# Substitutions at the interface between an antibody Fv and CopZ

The starting design was an antibody Fv modelled against the bacterial copper chaperone CopZ, with loops from both chains resting on a helix of the target and the loops beside it. None of the binders described here was made or assayed, and all structures and binding effects are predictions.

Target sequence: MAETKIAIEGMSCQHCVMAVKKALGSVPGILETDVQIGSASVKFDDSKAKKEDIENSIEKAGYKVVRK

Starting design: VH: EVQLVQSGAEVKKPGSSVKVSCKASGGNFRMSLISWVRQAPGQGLEWMGGIAPFLEMINYAQKFQGRVTITADESTSTAYMELSSLRSEDTAVYYCARKSHIDEDVVISWGQGTLVTVSS VL: NFMLTQPHSVSESPGKTVTISCTRSSGSIGSEFVYWYQQRPGSAPTTVIYRNDKRPSGVPDRFSGSIDSSSNSASLTISGLKTEDEADYYCQSYETTTIAMVFGGGTKLTVL

A model of the two together, with the target as the first chain:
């Protein structure tokens, strides 16, 4: 089990939170999510998903992930 | 800024249908929430329904469930609202409103309104 | 499900300040953003406040918005009133789990 917190640009309201939650729900191996305006905290099965899969799903939903 | 241009005024008979268009210029149409709001003469704003392509959601106010259909055509950046089984009580100005969901600035823009008059 | 309640009308003289309240019936006022719209007679609404307290470009800084958790309400404050401010004003929030808009009943502002 792995855990990551992802900073997200372009989220402006609770409908953006809904959009990110929907995108994460399509990623196999996600166990828990906590999505707020500007961030997502994600617990996942790292045998099924990688941080990159999570980041890519958020960007596919139309938001920009802030990467280190 | 996004501008919303609606189709022109219509005069309808009871029992018929009306379809109002709302063309958005500017912004990302898919990342929009398009809402339909009507205002009867001398009355307040009444939400009818909305469509959000980026959420794959359409919601209708219970009052209009079964009579209203809201659609969007992303290729033309146009939303539509169709109201069927018209009655005189449906005489109102019909507005579309748009909220962006990809910018930090989420100003809601309003169309100019479409007067629909339902009379015998 | 919640309602937003506004006073039916307010009036004040030019140059003065008014505050229009918007009280939420259930759940916290802070759980969703509040928007304010101005509607002059015969015209479409226009946004004067978004996200509780932000002004769109072109809206004078004499318009301000706030929320108050203790009274579970939002307020629109207009200072330095001008005759062109005479309009109807609506508050609005979205429902939490849907895309539905919830409007206040509207407040008619008369500038005497």
């Amino acid at each position: 089990m792995a855990e990551t917190k992802i900073a997200i640009e372009g989220m402006s309201c609770q409908h953006c939170v809904m959009a990110v939650k929907k995108a994460l729900g399509s990623v196999p191996g996600i166990l828990e999510t906590d999505v707020q305006i500007g961030s997502a905290s994600v617990k996942f099965d790292d045998s099924k998903a990688k941080k990159e899969d999570i980041e890519n799903s958020i960007e596919k939903a139309g938001y920009k992930v802030v990467r280190k | 800024e996004v501008q919303l241009v609606q189709s022109g005024a219509e005069v309808k008979k009871p029992g018929s249908s009306v379809k109002v268009s709302c063309k958005a210029s500017g912004g990302n149409f898919r990342m929009s929430l398009i809402s339909w709001v009507r205002q009867a003469p001398g009355q307040g704003l009444e939400w009818m329904g909305g469509i959000a392509p980026f959420l794959e959601m359409i919601n209708y106010a219970q009052k209009f469930q079964g009579r209203v259909t809201i659609t969007a055509d992303e290729s033309t950046s146009t939303a539509y609202m169709e109201l069927s089984s018209l009655r005189s009580e449906d005489t109102a100005v019909y507005y579309c409103a748009r909220k962006s969901h990809i910018d930090e600035d989420v100003v809601i823009s309003w169309g100019q309104g479409t007067l629909v008059t339902v009379s015998s | 499900n919640f309602m937003l309640t506004q006073p039916h009308s307010v009036s004040e003289s030019p140059g003065k300040t008014v505050t229009i309240s918007c009280t939420r019936s259930s759940g916290s006022i802070g759980s969703e953003f509040v928007y304010w719209y101005q509607q002059r007679p015969g015209s479409a609404p226009t946004t004067v406040i978004y996200r509780n307290d932000k002004r769109p470009s072109g809206v004078p800084d004499r318009f301000s918005g706030s929320i108050d958790s203790s009274s579970n309400s939002a307020s629109l404050t207009i200072s330095g009133l001008k005759t062109e401010d005479e309009a109807d004003y609506y508050c609005q929030s979205y429902e939490t789990t849907t895309i539905a808009m919830v409007f206040g009943g509207g407040t008619k502002l008369t500038v005497l």

Residues are numbered sequentially along each chain, not by an antibody scheme. Target H15 lay against heavy-chain H101 and light-chain Y94, and was hydrogen-bonded to heavy-chain K99, heavy-chain H101 and the backbone of light-chain T98. Further along the helix, heavy-chain F54, L55 and M57 covered target M18 and A19, while heavy-chain E56 formed a salt bridge with target K22. Each design was compared with the baseline, the best design up to that point.

## 1. Heavy-chain L33W + H101V

Heavy-chain L33, in CDR-H1, grazed target H15. Heavy-chain H101, in CDR-H3, touched target C13, H15 and C16, and its backbone bonded to target Y63. Following L33W + H101V, the binder was predicted to bind far more weakly, and no reliable pose emerged. Tryptophan may have crowded the site, or the histidine's hydrogen bond may have been missed.

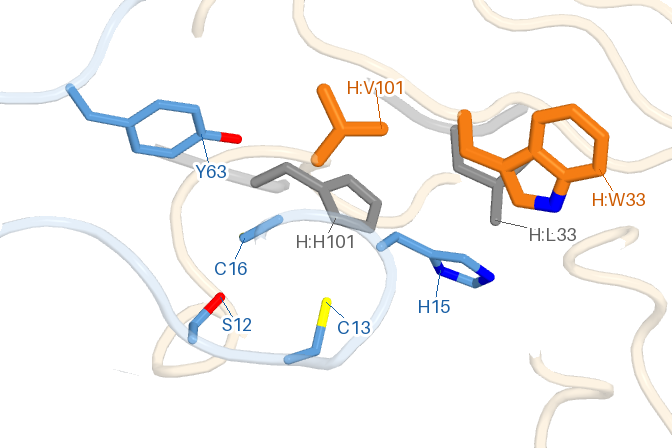
Heavy-chain L33W + H101V overlaid on the earlier pose near target S12, C13, H15, C16 and Y63, with old side chains gray, new ones orange and target residues blue. The close-ups each come from a single predicted structure, whose polar contacts are dashed; the text counts only contacts that most of the models share.

## 2. Heavy-chain L55V + light-chain Y94F

Heavy-chain L55, in CDR-H2, covered target M18 and A19, and light-chain Y94, in CDR-L3, met target H15. The model indicated greatly impaired binding for this pair and could not place the binder with confidence. Either the shorter reach of valine or the loss of the tyrosine hydroxyl could have contributed.

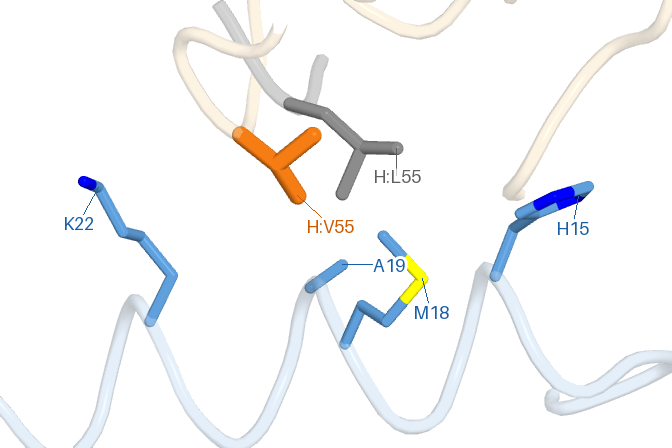
Heavy-chain L55V beside target H15, M18, A19 and K22.

## 3. Heavy-chain E56D + H101L

Heavy-chain E56 lay along target K22 and paired with its charge, while heavy-chain H101 sat among target C13, H15 and C16. It would seem that E56D + H101L left predicted affinity far higher, and this design became the baseline.

Aspartate kept the salt bridge. Leucine gave up the hydrogen bond to target H15 but still packed against it, retaining the backbone bond to target Y63. Heavy-chain L33 closed on target H15, and heavy-chain F54 on target K22. A nonpolar neighbour for the histidine or a shorter acid may have improved the seating, but their effects were not separated.

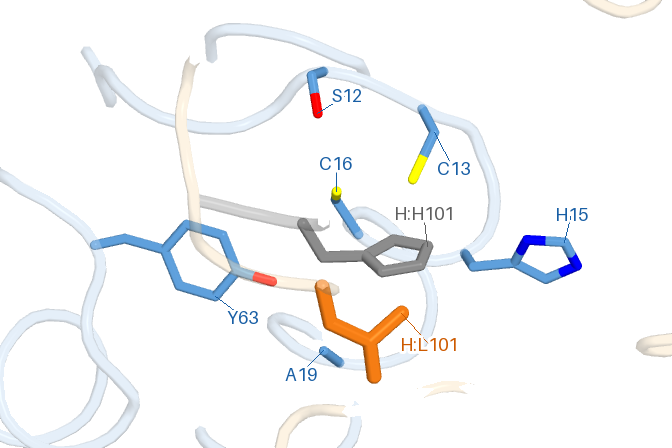
Heavy-chain H101L among target S12, C13, H15, C16, A19 and Y63.

## 4. Heavy-chain F54V + light-chain I99Y

Heavy-chain F54 spanned target A19, K22 and A23, whereas light-chain I99 only brushed target H15. Here the substitutions sharply lowered predicted binding, leaving no dependable pose. Valine probably could not cover the helix as the ring had, although tyrosine might also have been too bulky.

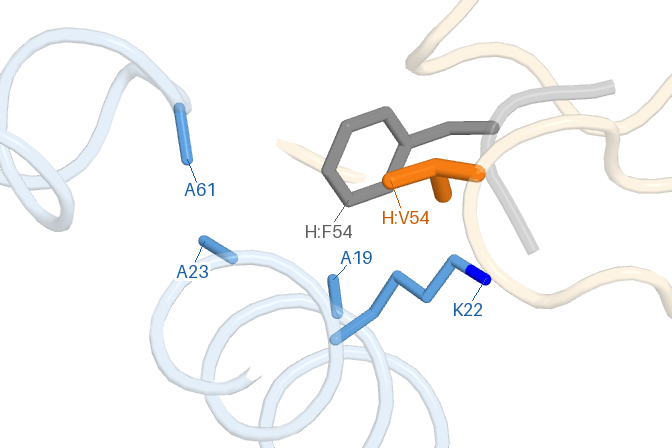
Heavy-chain F54V facing target A19, K22, A23 and A61.

## 5. Heavy-chain L101Q + I102W

Heavy-chain L101 rested on target H15, and heavy-chain I102 on target G62 and Y63. The L101Q + I102W variant showed greatly reduced binding in the model. Both new residues made only glancing contact, and the backbone bond to target Y63 disappeared. Added polarity, added bulk or both may have unseated this part of CDR-H3.

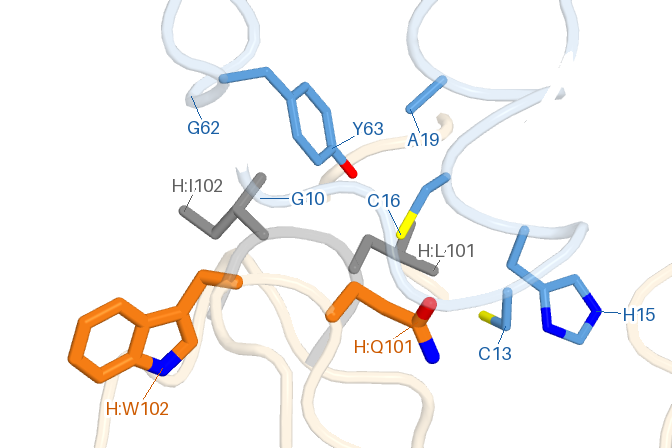
Heavy-chain L101Q + I102W near target G10, C13, H15, C16, G62 and Y63.

## 6. Light-chain I99N

Light-chain I99, in CDR-L3, lay just within reach of target H15. Following I99N, the binder was expected to bind more weakly. Asparagine formed a hydrogen bond to that histidine, but the backbone bond from light-chain T98 was lost. The substitution apparently exchanged one polar interaction for another while sacrificing nonpolar surface.

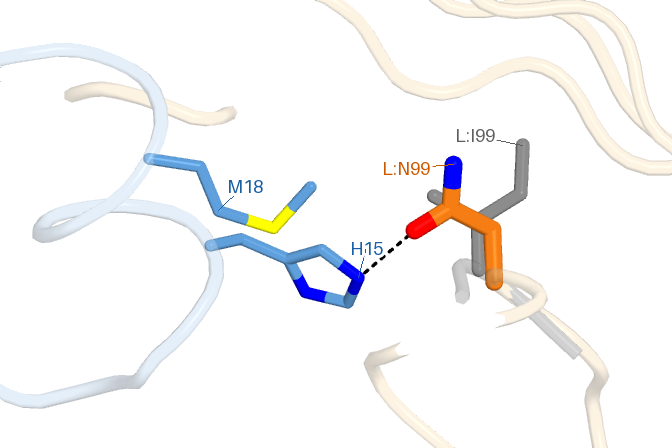
Light-chain I99N beside target H15 and M18.

## 7. Heavy-chain I102L + light-chain T97G

Heavy-chain I102 lay against target G62 and Y63, and light-chain T97 skimmed target M18. The model reported improved binding, and both substitutions were carried forward.

Leucine kept the same partners, the glycine backbone bonded to target Q14, and heavy-chain D103 gained contact with target M11 and a hydrogen bond to target S12. Altered branching or glycine's flexibility may have let the loops settle more closely.

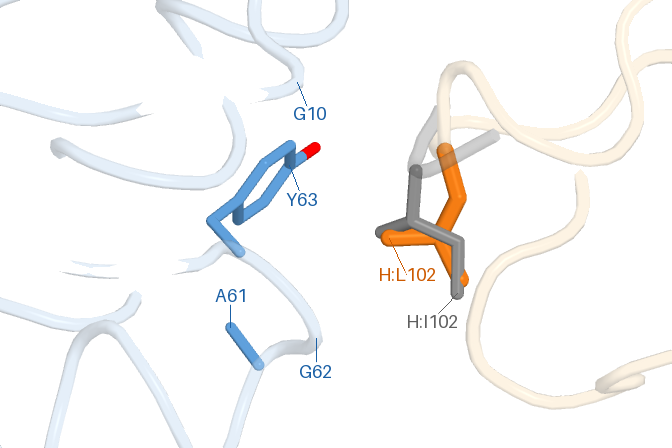
Heavy-chain I102L near target G10, A61, G62 and Y63.

## 8. Heavy-chain L101R + light-chain Y94R

Both original side chains packed against target H15. The arginines appeared to leave computed affinity far lower, with no trustworthy pose. Long, positively charged side chains were plausibly hard to bury here, particularly near heavy-chain K99.

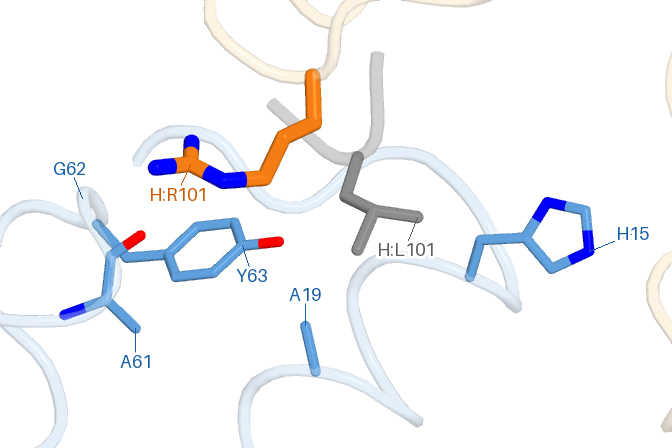
Heavy-chain L101R overlaid on the earlier pose near target H15, A19, A61, G62 and Y63.

## 9. Heavy-chain L55Q

Heavy-chain L55 covered the nonpolar patch formed by target M18 and A19. Here L55Q lowered predicted binding severely. Glutamine still touched target A19 and bonded to the backbone of target H15, but no longer packed against target M18. Together with the valine in design 2, this suggested a need for both the reach and the hydrophobicity of leucine.

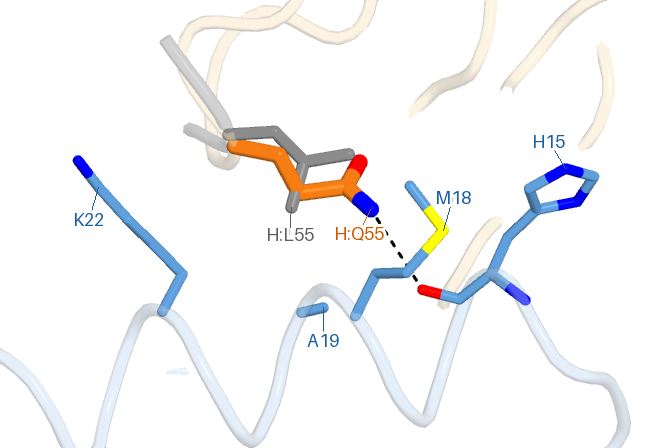
Heavy-chain L55Q beside target H15, M18, A19 and K22.

## 10. Heavy-chain L33I

In the baseline, heavy-chain L33 rested against target H15. The L33I variant showed improved predicted binding and became the new baseline.

Isoleucine kept that contact, while heavy-chain K99 gained packing against target H15 and heavy-chain M57 against target M18. The bond from light-chain G97 to target Q14 was lost. A compact side chain branched near the backbone may have fitted the space around the histidine better.

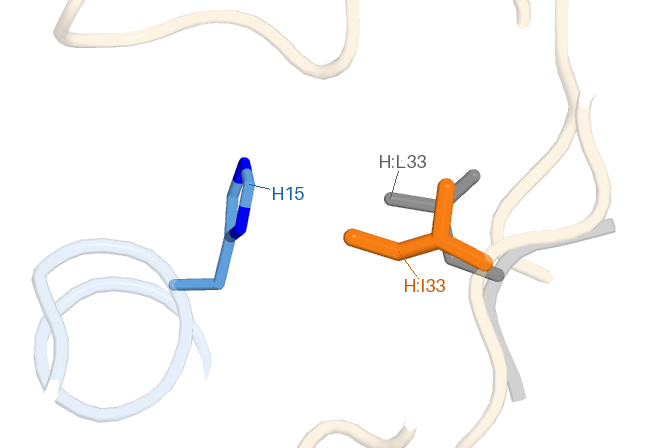
Heavy-chain L33I next to target H15.

## 11. Light-chain Y94N

The ring of light-chain Y94 flanked target H15. Following Y94N, the binder bound more weakly in the model. Asparagine still reached the histidine, but heavy-chain K99 no longer packed against it, and heavy-chain D103 loosened its hold on target S12. The tyrosine may therefore have helped to position the wider interface.

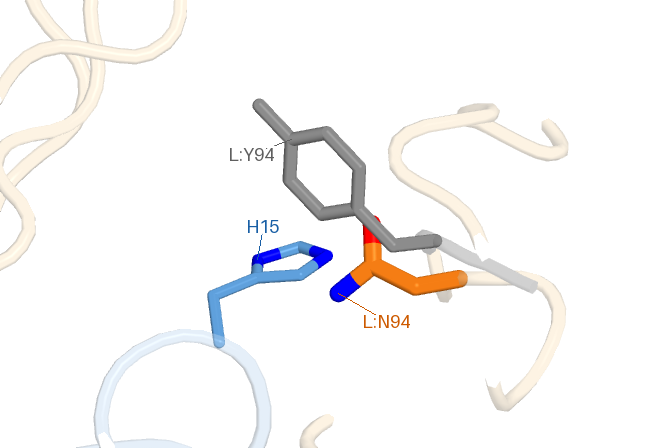
Light-chain Y94N next to target H15.

## 12. Heavy-chain D103F + light-chain E32Y

Heavy-chain D103 touched target G10 and bonded to the side chain and backbone of target S12, while light-chain E32 met target Q14. The model output for this pair was impaired binding. Phenylalanine held target S12 only through a backbone bond, and tyrosine touched target Q14 and H15. The added aromatic contact perhaps failed to repay the loss of aspartate's polar interactions.

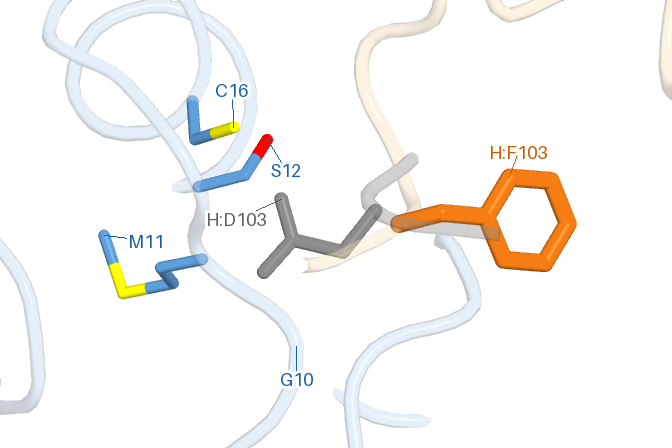
Heavy-chain D103F near target G10, M11, S12 and C16.

## 13. Heavy-chain L101V + light-chain Y94F

The leucine and tyrosine both bordered target H15. It would seem that replacing them left predicted affinity lower. The new residues kept the same contacts, so the cause was not evident locally. Further away, heavy-chain F54 lost its packing against target K22 and A23, and heavy-chain L55 against target A19, suggesting a shift along the helix.

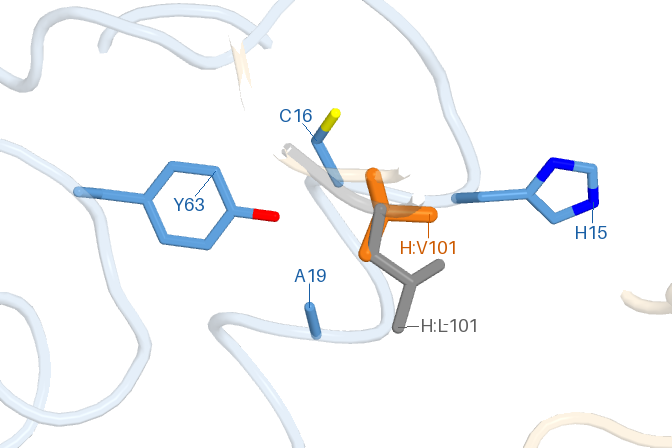
Heavy-chain L101V among target H15, C16, A19 and Y63.

## 14. Heavy-chain L101F + light-chain R51G

Heavy-chain L101 contacted target H15, and light-chain R51, in CDR-L2, grazed target S12. Here the pair lowered modelled binding. Phenylalanine additionally reached target C16 and A19, whereas glycine made no consistent contact. Heavy-chain F54, K99 and D103 each lost an interaction, so the ring may have displaced its neighbours, though removing the arginine could also have mattered.

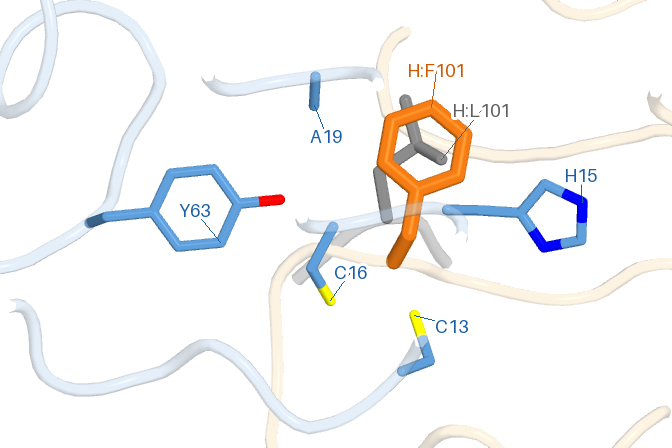
Heavy-chain L101F among target C13, H15, C16, A19 and Y63.

## 15. Heavy-chain K99F + light-chain Y94T

Both original residues packed against target H15, and the lysine also hydrogen-bonded to it. This variant showed greatly reduced computed binding. Threonine kept contact with the histidine, but phenylalanine lay against target C13 instead. Losing the lysine's bond was a likely cost, although design 11 indicated that replacing the tyrosine could itself be harmful.

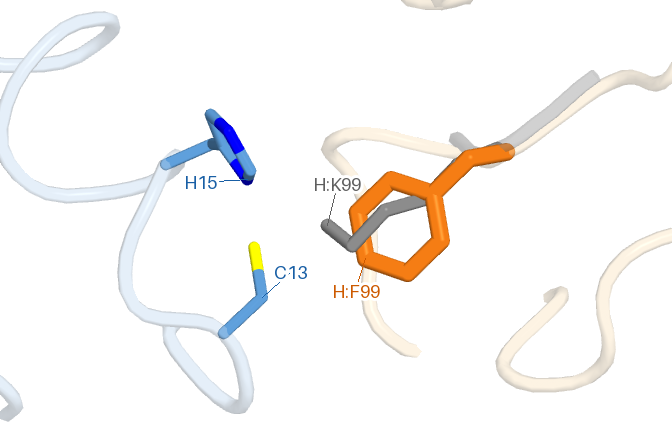
Heavy-chain K99F beside target C13 and H15.

## 16. Light-chain F33D

Light-chain F33, in CDR-L1, rested on target C13. Following F33D, the binder was predicted to bind about as strongly as before, and the baseline was retained. Aspartate only brushed target S12 and C13, which suggested that the ring's contact had contributed little.

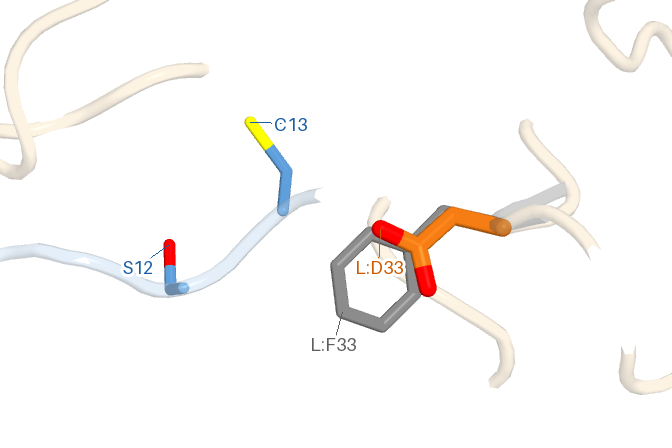
Light-chain F33D beside target S12 and C13.

## What the predictions favored

The best binder was design 10, which carried heavy-chain L33I + E56D + H101L + I102L and light-chain T97G. Its interface was modelled with confidence, and its predicted binding was far better than that of the starting design.

Final design: VH: EVQLVQSGAEVKKPGSSVKVSCKASGGNFRMSIISWVRQAPGQGLEWMGGIAPFLDMINYAQKFQGRVTITADESTSTAYMELSSLRSEDTAVYYCARKSLLDEDVVISWGQGTLVTVSS VL: NFMLTQPHSVSESPGKTVTISCTRSSGSIGSEFVYWYQQRPGSAPTTVIYRNDKRPSGVPDRFSGSIDSSSNSASLTISGLKTEDEADYYCQSYETGTIAMVFGGGTKLTVL

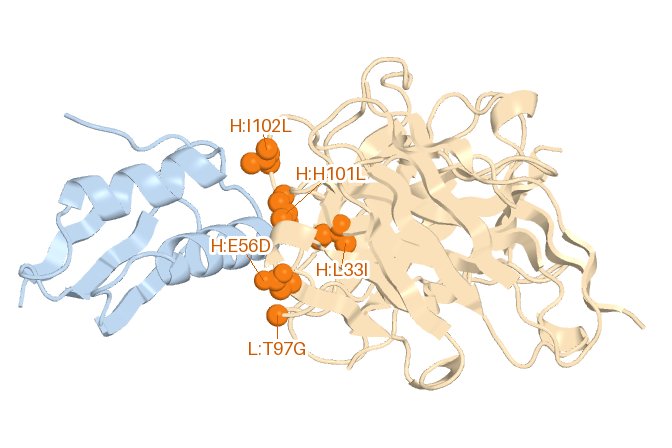
The whole final complex, with the target pale blue, the binder pale orange and side chains that differ from the start as orange spheres.

The predictions favored a close enclosure of target H15, with isoleucine at heavy-chain 33, leucine at heavy-chain 101, tyrosine at light-chain 94, and hydrogen bonds from heavy-chain K99 and the light-chain T98 backbone. Further along the helix, they favored hydrophobic cover of target M18, A19 and A23 by heavy-chain F54 and L55, with an acid at heavy-chain 56 facing target K22. At the target's loops, heavy-chain L102 supplied nonpolar packing against target G62 and Y63, and heavy-chain D103 was a polar partner for target S12. Light-chain 33 appeared more tolerant.

The clearest substitutions to avoid were polar amides at heavy-chain 55 and light-chain 94 and 99, each of which weakened predicted binding on its own, even where a new hydrogen bond formed. Introducing arginines or bulky rings around target H15, or shortening its hydrophobic partners on the helix to valine, was also disfavored, although that evidence came only from paired substitutions.